Side-chain preferences of a minibinder against a Sphingomonadales cupin

The target was a cupin domain-containing protein from Sphingomonadales: MARDVYDLETCPLHLGLGAQALVQPPFTGMEWYESYAARTAKDGAEGRLVTIHRFSESWDSWEMHPLGDEVVLCLSGAITLHQENADGSTSVVTLGPHEYAVNPPGTWHTADVAGEAAVLFITAGAGTEHRPRKAAEA

The starting design was a 66-residue minibinder: SLTKEEKERGFREILESLVSKYKNSSSKEEKEDLETMMTLVTWMFIKFGQVKYLTVKRIAEEVMNQ

Predicted structure:
Amino acid sequence: MARDVYDLETCPLHLGLGAQALVQPPFTGMEWYESYAARTAKDGAEGRLVTIHRFSESWDSWEMHPLGDEVVLCLSGAITLHQENADGSTSVVTLGPHEYAVNPPGTWHTADVAGEAAVLFITAGAGTEHRPRKAAEA
Amino acid sequence: SLTKEEKERGFREILESLVSKYKNSSSKEEKEDLETMMTLVTWMFIKFGQVKYLTVKRIAEEVMNQ
């Protein structure tokens, strides 16, 4: 029986092959990123990283995750998610506490934050692409 | 409390190491794993707010073109 308790903001969680939930070490330096990538590269499209991020400003880029769905769940504050779906349709949704949305594979997305927001992400990060966000979109 | 320069240097050094390993590998499986690692590292540096997207893009282009 597991008796340890972890804070997700300190110790991210990796969801790995075989339905595993693998607590990650706390961030201690830049080598963490390479170490995580090395430990989990073989999980391919099935590996998902569970994180909390805090935002106080709108994003400066679009991202697209090609290999899996991403869950975006607002924990506090509000975040406005902009989605450009693979079929060319667009969506704009504002998430308040406990509300969530899904970025399907191939969906370009970015976000606006007016104050502060804490947001939980479940992301298949392998193969993620980025593109610049135009300054006029603010 | 890392400086902007320290964060950018950290990303560059990691990416250079991964690219070097990629170029020196004769294993298709290892090369695929390294490609995955490069995309994950790049994504996480942006996502965790360590380096801004345009700076990540510039560094990656410089490393890939060496």

The site combined a helical stretch of the target, including M30, Y33, E34 and A37, with strands bearing H53, E63, E70 and F121 and a loop around G125. The binder's second helix made most of the contacts, while its first helix lay beside target E34. All structures and binding effects described here were computed rather than measured, and may be mistaken.

S17R+L18N scored above the starting design and was carried forward. Both original side chains, in the binder's first helix, had only grazed target E34. The arginine now formed a salt bridge with it and the asparagine a hydrogen bond. Both suit a carboxylate, but their contributions were not separated.

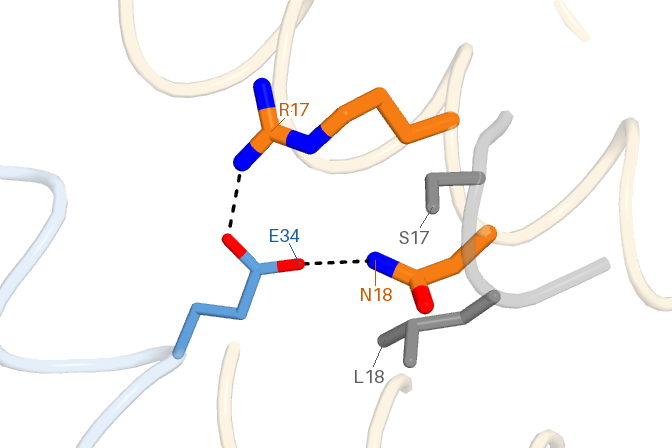
S17R+L18N beside target E34, with old side chains in gray, new ones in orange and the target in blue. Here and below, any dashes link polar atoms that lie close in one sampled model; some don't hold up in repeat predictions, and the text doesn't count them.

I14D weakened the modelled interaction relative to the best design so far and was dropped. The first-helix isoleucine had rested against target E34, whereas aspartate put a like charge beside it. Repulsion was the likely cause, and binder N18 also lost its hydrogen bond to that glutamate.

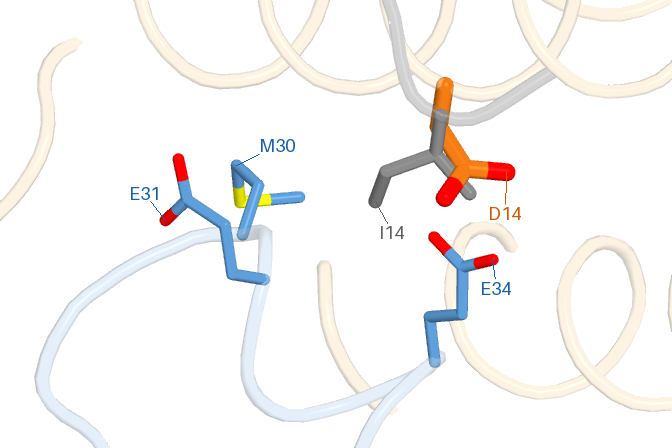
I14D with target M30, E31 and E34.

M44A+K47L+K52M scored far below the best design so far and was discarded. In the second helix, binder M44 had contacted target Y33, Y36 and L49, and binder K47 had formed salt bridges with target E63 and E70. The loop lysine, binder K52, had paired with target E57. The mutant could not be placed reliably on the target, so lost packing and lost charge pairing were both possible explanations.

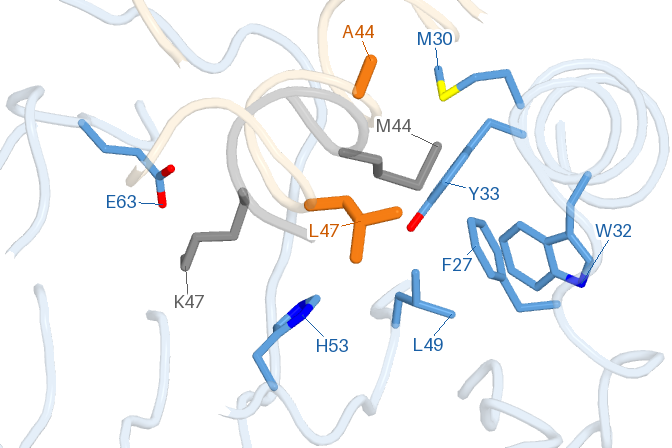
M44A+K47L with target F27, M30, W32, Y33, L49, H53 and E63.

K23R+L40M left predicted affinity about the same and was not kept. Neither side chain at binder position 23 made a lasting contact. At position 40, in the second helix, leucine had touched target A37 and G125, while methionine reached target Y36 and A126, apparently a fair exchange of nonpolar contacts.

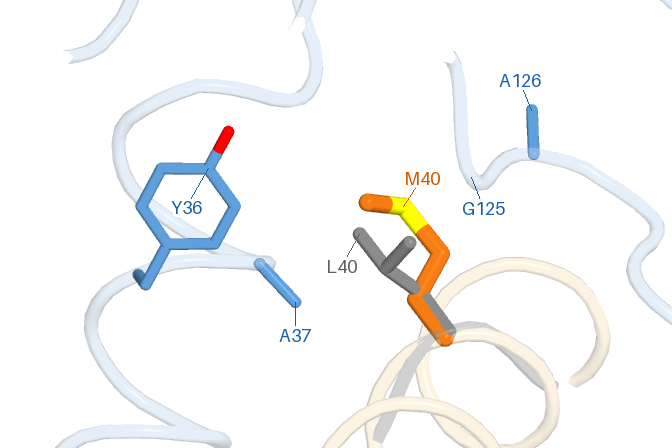
L40M with target Y36, A37, G125 and A126.

K7T+I14V+N18D was expected to reduce affinity sharply and was rejected. Along the first helix, threonine lost the lysine's contact with target M30, while valine stayed against target E34 and also reached M30. Aspartate replaced the asparagine's hydrogen bond to target E34 with a nearby negative charge. That echoed I14D, although any of the three substitutions could have contributed.

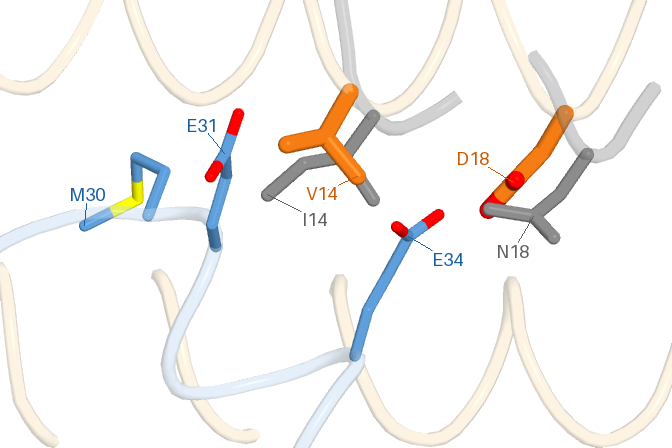
I14V+N18D with target M30, E31 and E34.

With L2F the modelled interaction got stronger, and this mutant became the best design so far. Leucine in the binder's N-terminal loop had contacted only target M30. Phenylalanine extended across target F27, T28 and G29 as well, suggesting that its broad ring covered this edge of the site better.

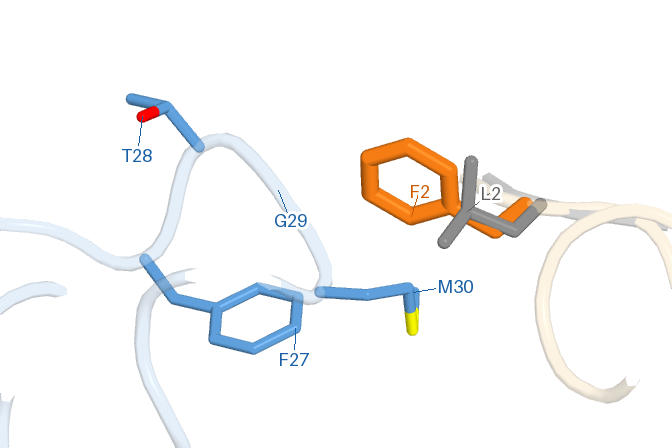
L2F with target F27, T28, G29 and M30.

G49A was expected to enhance affinity further and was retained. At the end of the binder's second helix, glycine had offered target Y33 only a backbone hydrogen bond. Alanine kept that bond and set a methyl group against the tyrosine. The added packing probably helped, as might alanine's greater preference for helices.

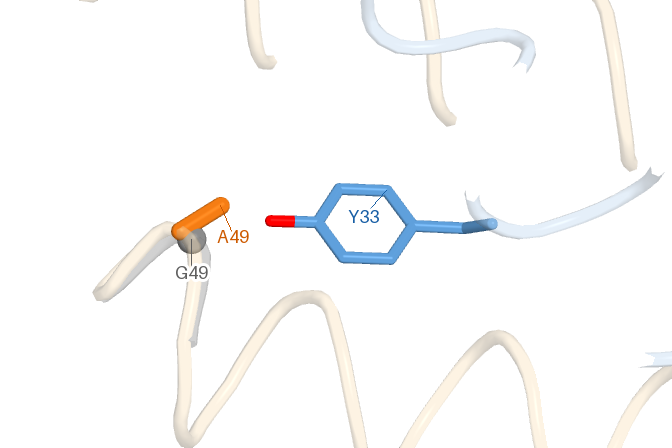
G49A with target Y33.

M37Q scored about level with the best design so far and was not adopted on its own. The second-helix methionine had lain against target E34 and A37, and glutamine shifted to target A37 and A38. Binder T36 and L40 gained contact with target A41, but losses elsewhere, including contacts with target Y33 and Y36, may have offset that.

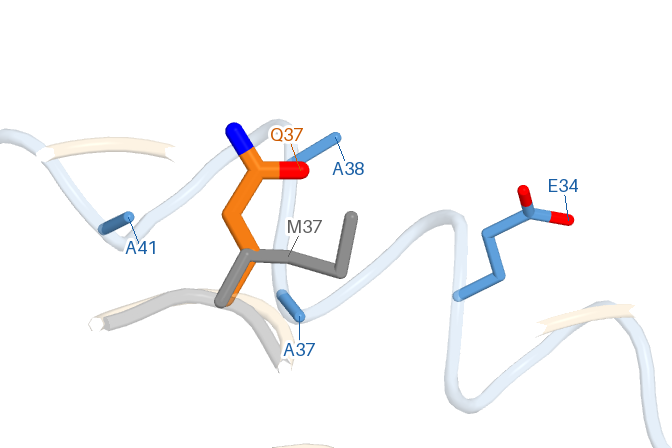
M37Q with target E34, A37, A38 and A41.

N18L+M37Q+W43G strengthened the modelled interaction, and all three substitutions were carried forward. Restoring leucine removed a hydrogen bond to target E34, and glutamine again met target A37 and A38. The second-helix tryptophan had contacted target L49, H65, T123, G125, T128 and H130 and hydrogen-bonded to target E63, whereas glycine only brushed H130. Binder T36 and L40 now reached target A41, and binder T39 reached target T128. Removing the bulky ring may have let the helix settle differently, but the contacts did not clearly explain the gain, and W43G was not tested alone.

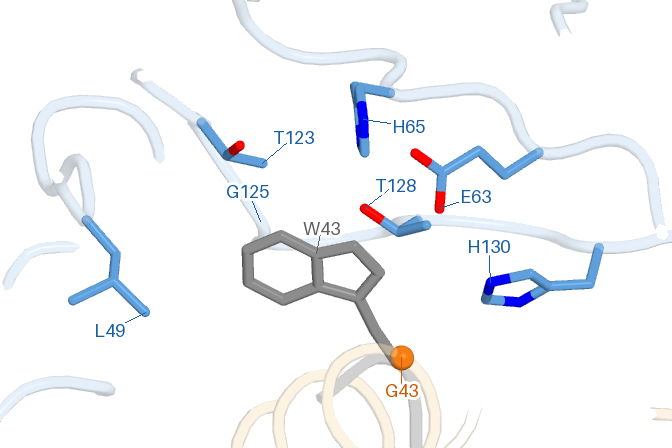
W43G with target L49, E63, H65, T123, G125, T128 and H130.

K47F made the modelled interaction much weaker, so lysine stayed. Phenylalanine preserved the packing against target W59, E63 and F121 and added target H53 and F55, but gave up the salt bridges to target E63 and E70. Despite its aromatic lining, this pocket appeared to need a positive charge for its glutamates.

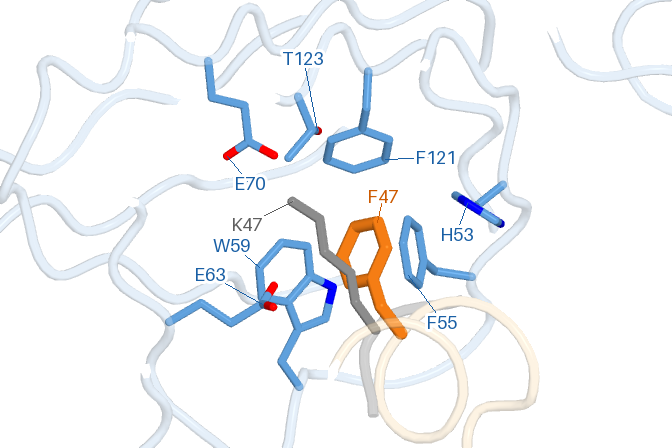
K47F with target H53, F55, W59, E63, E70, F121 and T123.

A49F scored far below the best design so far and was set aside. Alanine had touched only target Y33, and the ring reached target F27 and M30 too. However, binder Q50 moved its hydrogen bond from the backbone of target R54 to that of E57, and binder K52 lost its salt bridge to target E57. The extra bulk may have displaced the adjoining binder loop.

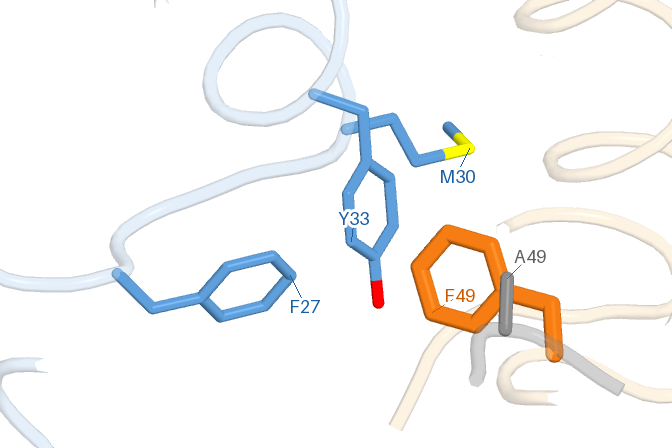
A49F with target F27, M30 and Y33.

For L40D, a large loss of affinity was predicted, and leucine was kept. It had fitted against target A37, A41 and G125, whereas aspartate only skimmed target A37 and the loop from G125 to G127. Binder T36 and T39 lost contacts as well. A short, charged side chain probably paid for shedding water here with little packing in return.

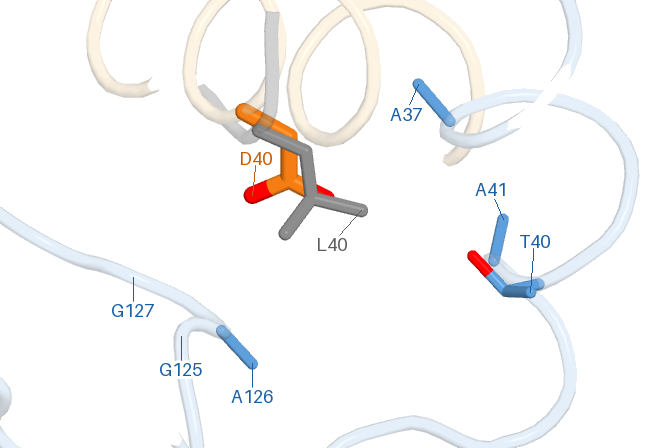
L40D with target A37, T40, A41, G125, A126 and G127.

Q50S made little difference to predicted affinity and was not taken forward. The loop glutamine had touched target F55 and hydrogen-bonded to the backbone of target R54. Serine bonded to target H53 instead, while binder M44 and F48 gained packing against target L49, which may have compensated.

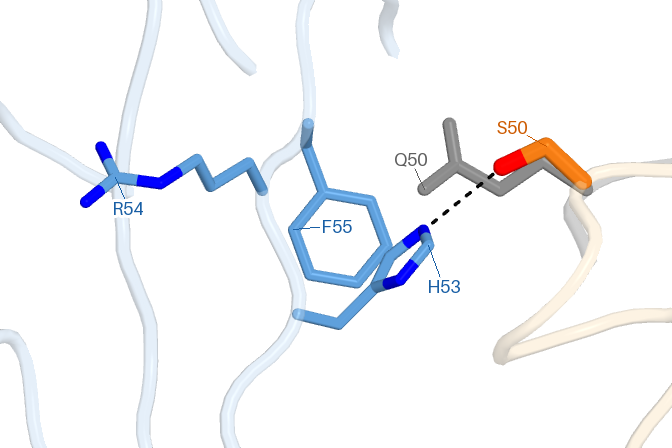
Q50S with target H53, R54 and F55.

L40H scored below the best design so far and was dropped. Histidine kept the contact with target A37 and added Y36, but lost target A41 and G125. Binder T36 and T39 again lost contacts. The polar ring seemed to suit this surface less well than leucine, though better than aspartate.

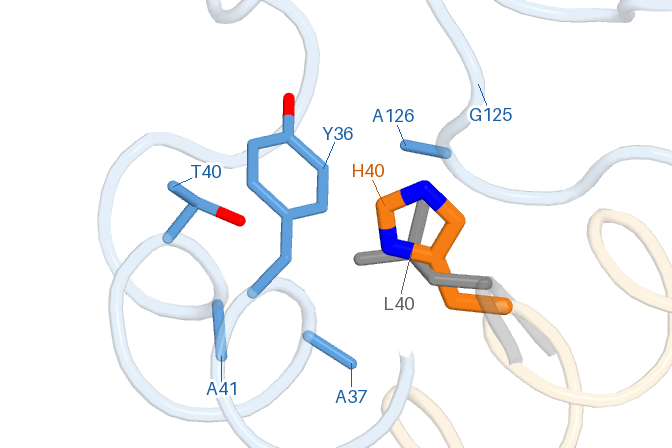
L40H with target Y36, A37, T40, A41, G125 and A126.

L40E+A49G+Q50R greatly weakened the modelled interaction and was rejected. Glutamate made only glancing contacts around target A37, where leucine had packed, and glycine gave up most of alanine's contact with target Y33. Arginine still touched target F55 but lacked glutamine's hydrogen bond to target R54. The outcome agreed with the single substitutions at binder positions 40 and 49, though the arginine's share was unknown.

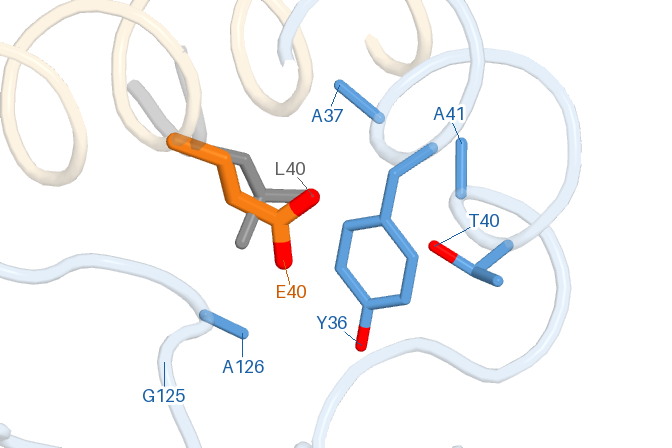
L40E with target Y36, A37, T40, A41, G125 and A126.

With F48L, predicted affinity was essentially unchanged, and phenylalanine remained. Near the end of the second helix, the ring had contacted target H53 and F121, while leucine met target Y33 and H53. Nonpolar bulk appeared sufficient here without an aromatic ring.

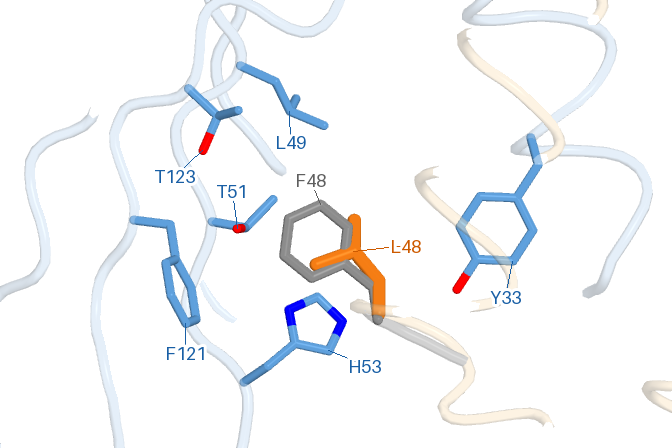
F48L with target Y33, L49, T51, H53, F121 and T123.

Q37Y+M44V+Q50A scored far below the best design so far and was discarded. Binder Q37 had contacted target A37 and A38, binder M44 target Y33 and Y36, and binder Q50 target R54 and F55. No trustworthy bound arrangement emerged, so new contacts could not be assigned. Both mutants that shortened binder M44 behaved this way, hinting that its reach mattered, but neither isolated it.

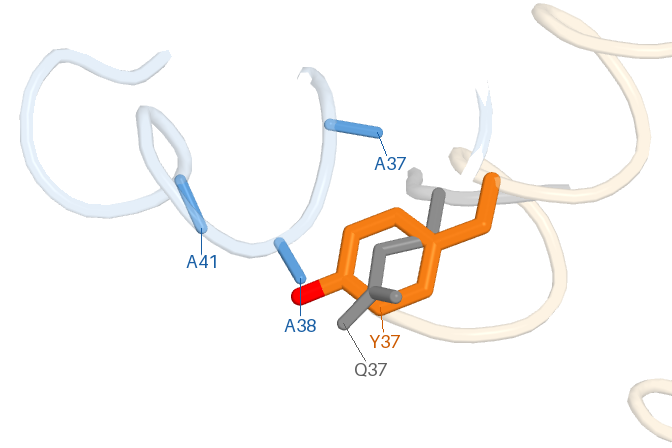
Q37Y with target A37, A38 and A41.

Q37W+K47N was expected to reduce affinity greatly and was not kept. Tryptophan retained glutamine's contacts with target A37 and A38 and added A41, while binder T36 and T39 lost packing. Asparagine hydrogen-bonded to target E63 and H130 but could not reproduce lysine's salt bridges. Given K47F, the missing charge was a likely cause, although the tryptophan may also have cost something.

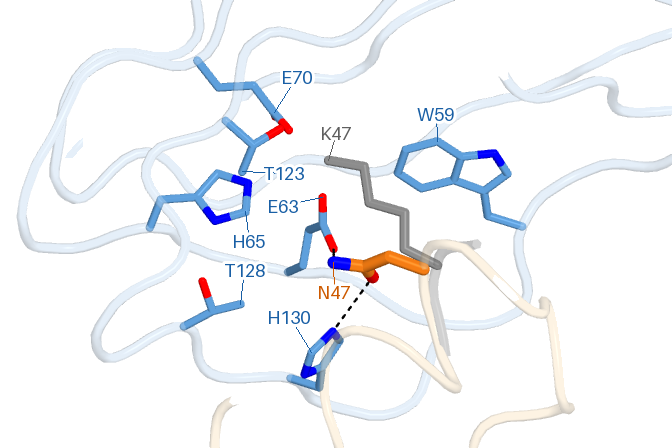
K47N with target W59, E63, H65, E70, T123, T128 and H130.

The best design overall came from the N18L+M37Q+W43G mutant and differed from the start by L2F+S17R+M37Q+W43G+G49A. It scored far above the starting design, and its interface was predicted with confidence.

Its sequence was: SFTKEEKERGFREILERLVSKYKNSSSKEEKEDLETQMTLVTGMFIKFAQVKYLTVKRIAEEVMNQ

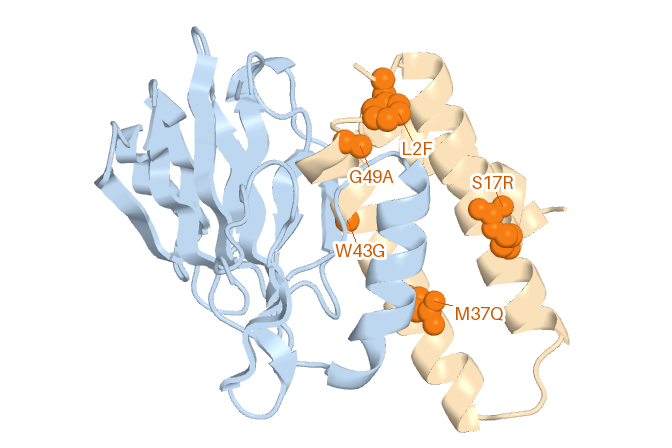
The final complex, with the target in pale blue, the binder in pale orange and side chains that differ from the start as orange spheres.

The predictions favored an interface carried by the binder's second helix, with lysine at position 47 pairing with target E63 and E70. Around it they favored leucine or methionine at binder position 40, a small alanine at 49 against target Y33, and probably a long nonpolar side chain at 44. Outside that helix, they preferred phenylalanine at binder position 2 near target M30, and the best design met target E34 with binder I14 and R17. Binder positions 37, 48 and 50 each tolerated an alternative, and tryptophan at 43 was dispensable in the combination tested. The predictions argued against acidic residues near target E34, and against acidic or polar residues at binder position 40, a bulky ring at 49, or trading the charge at 47 for more packing.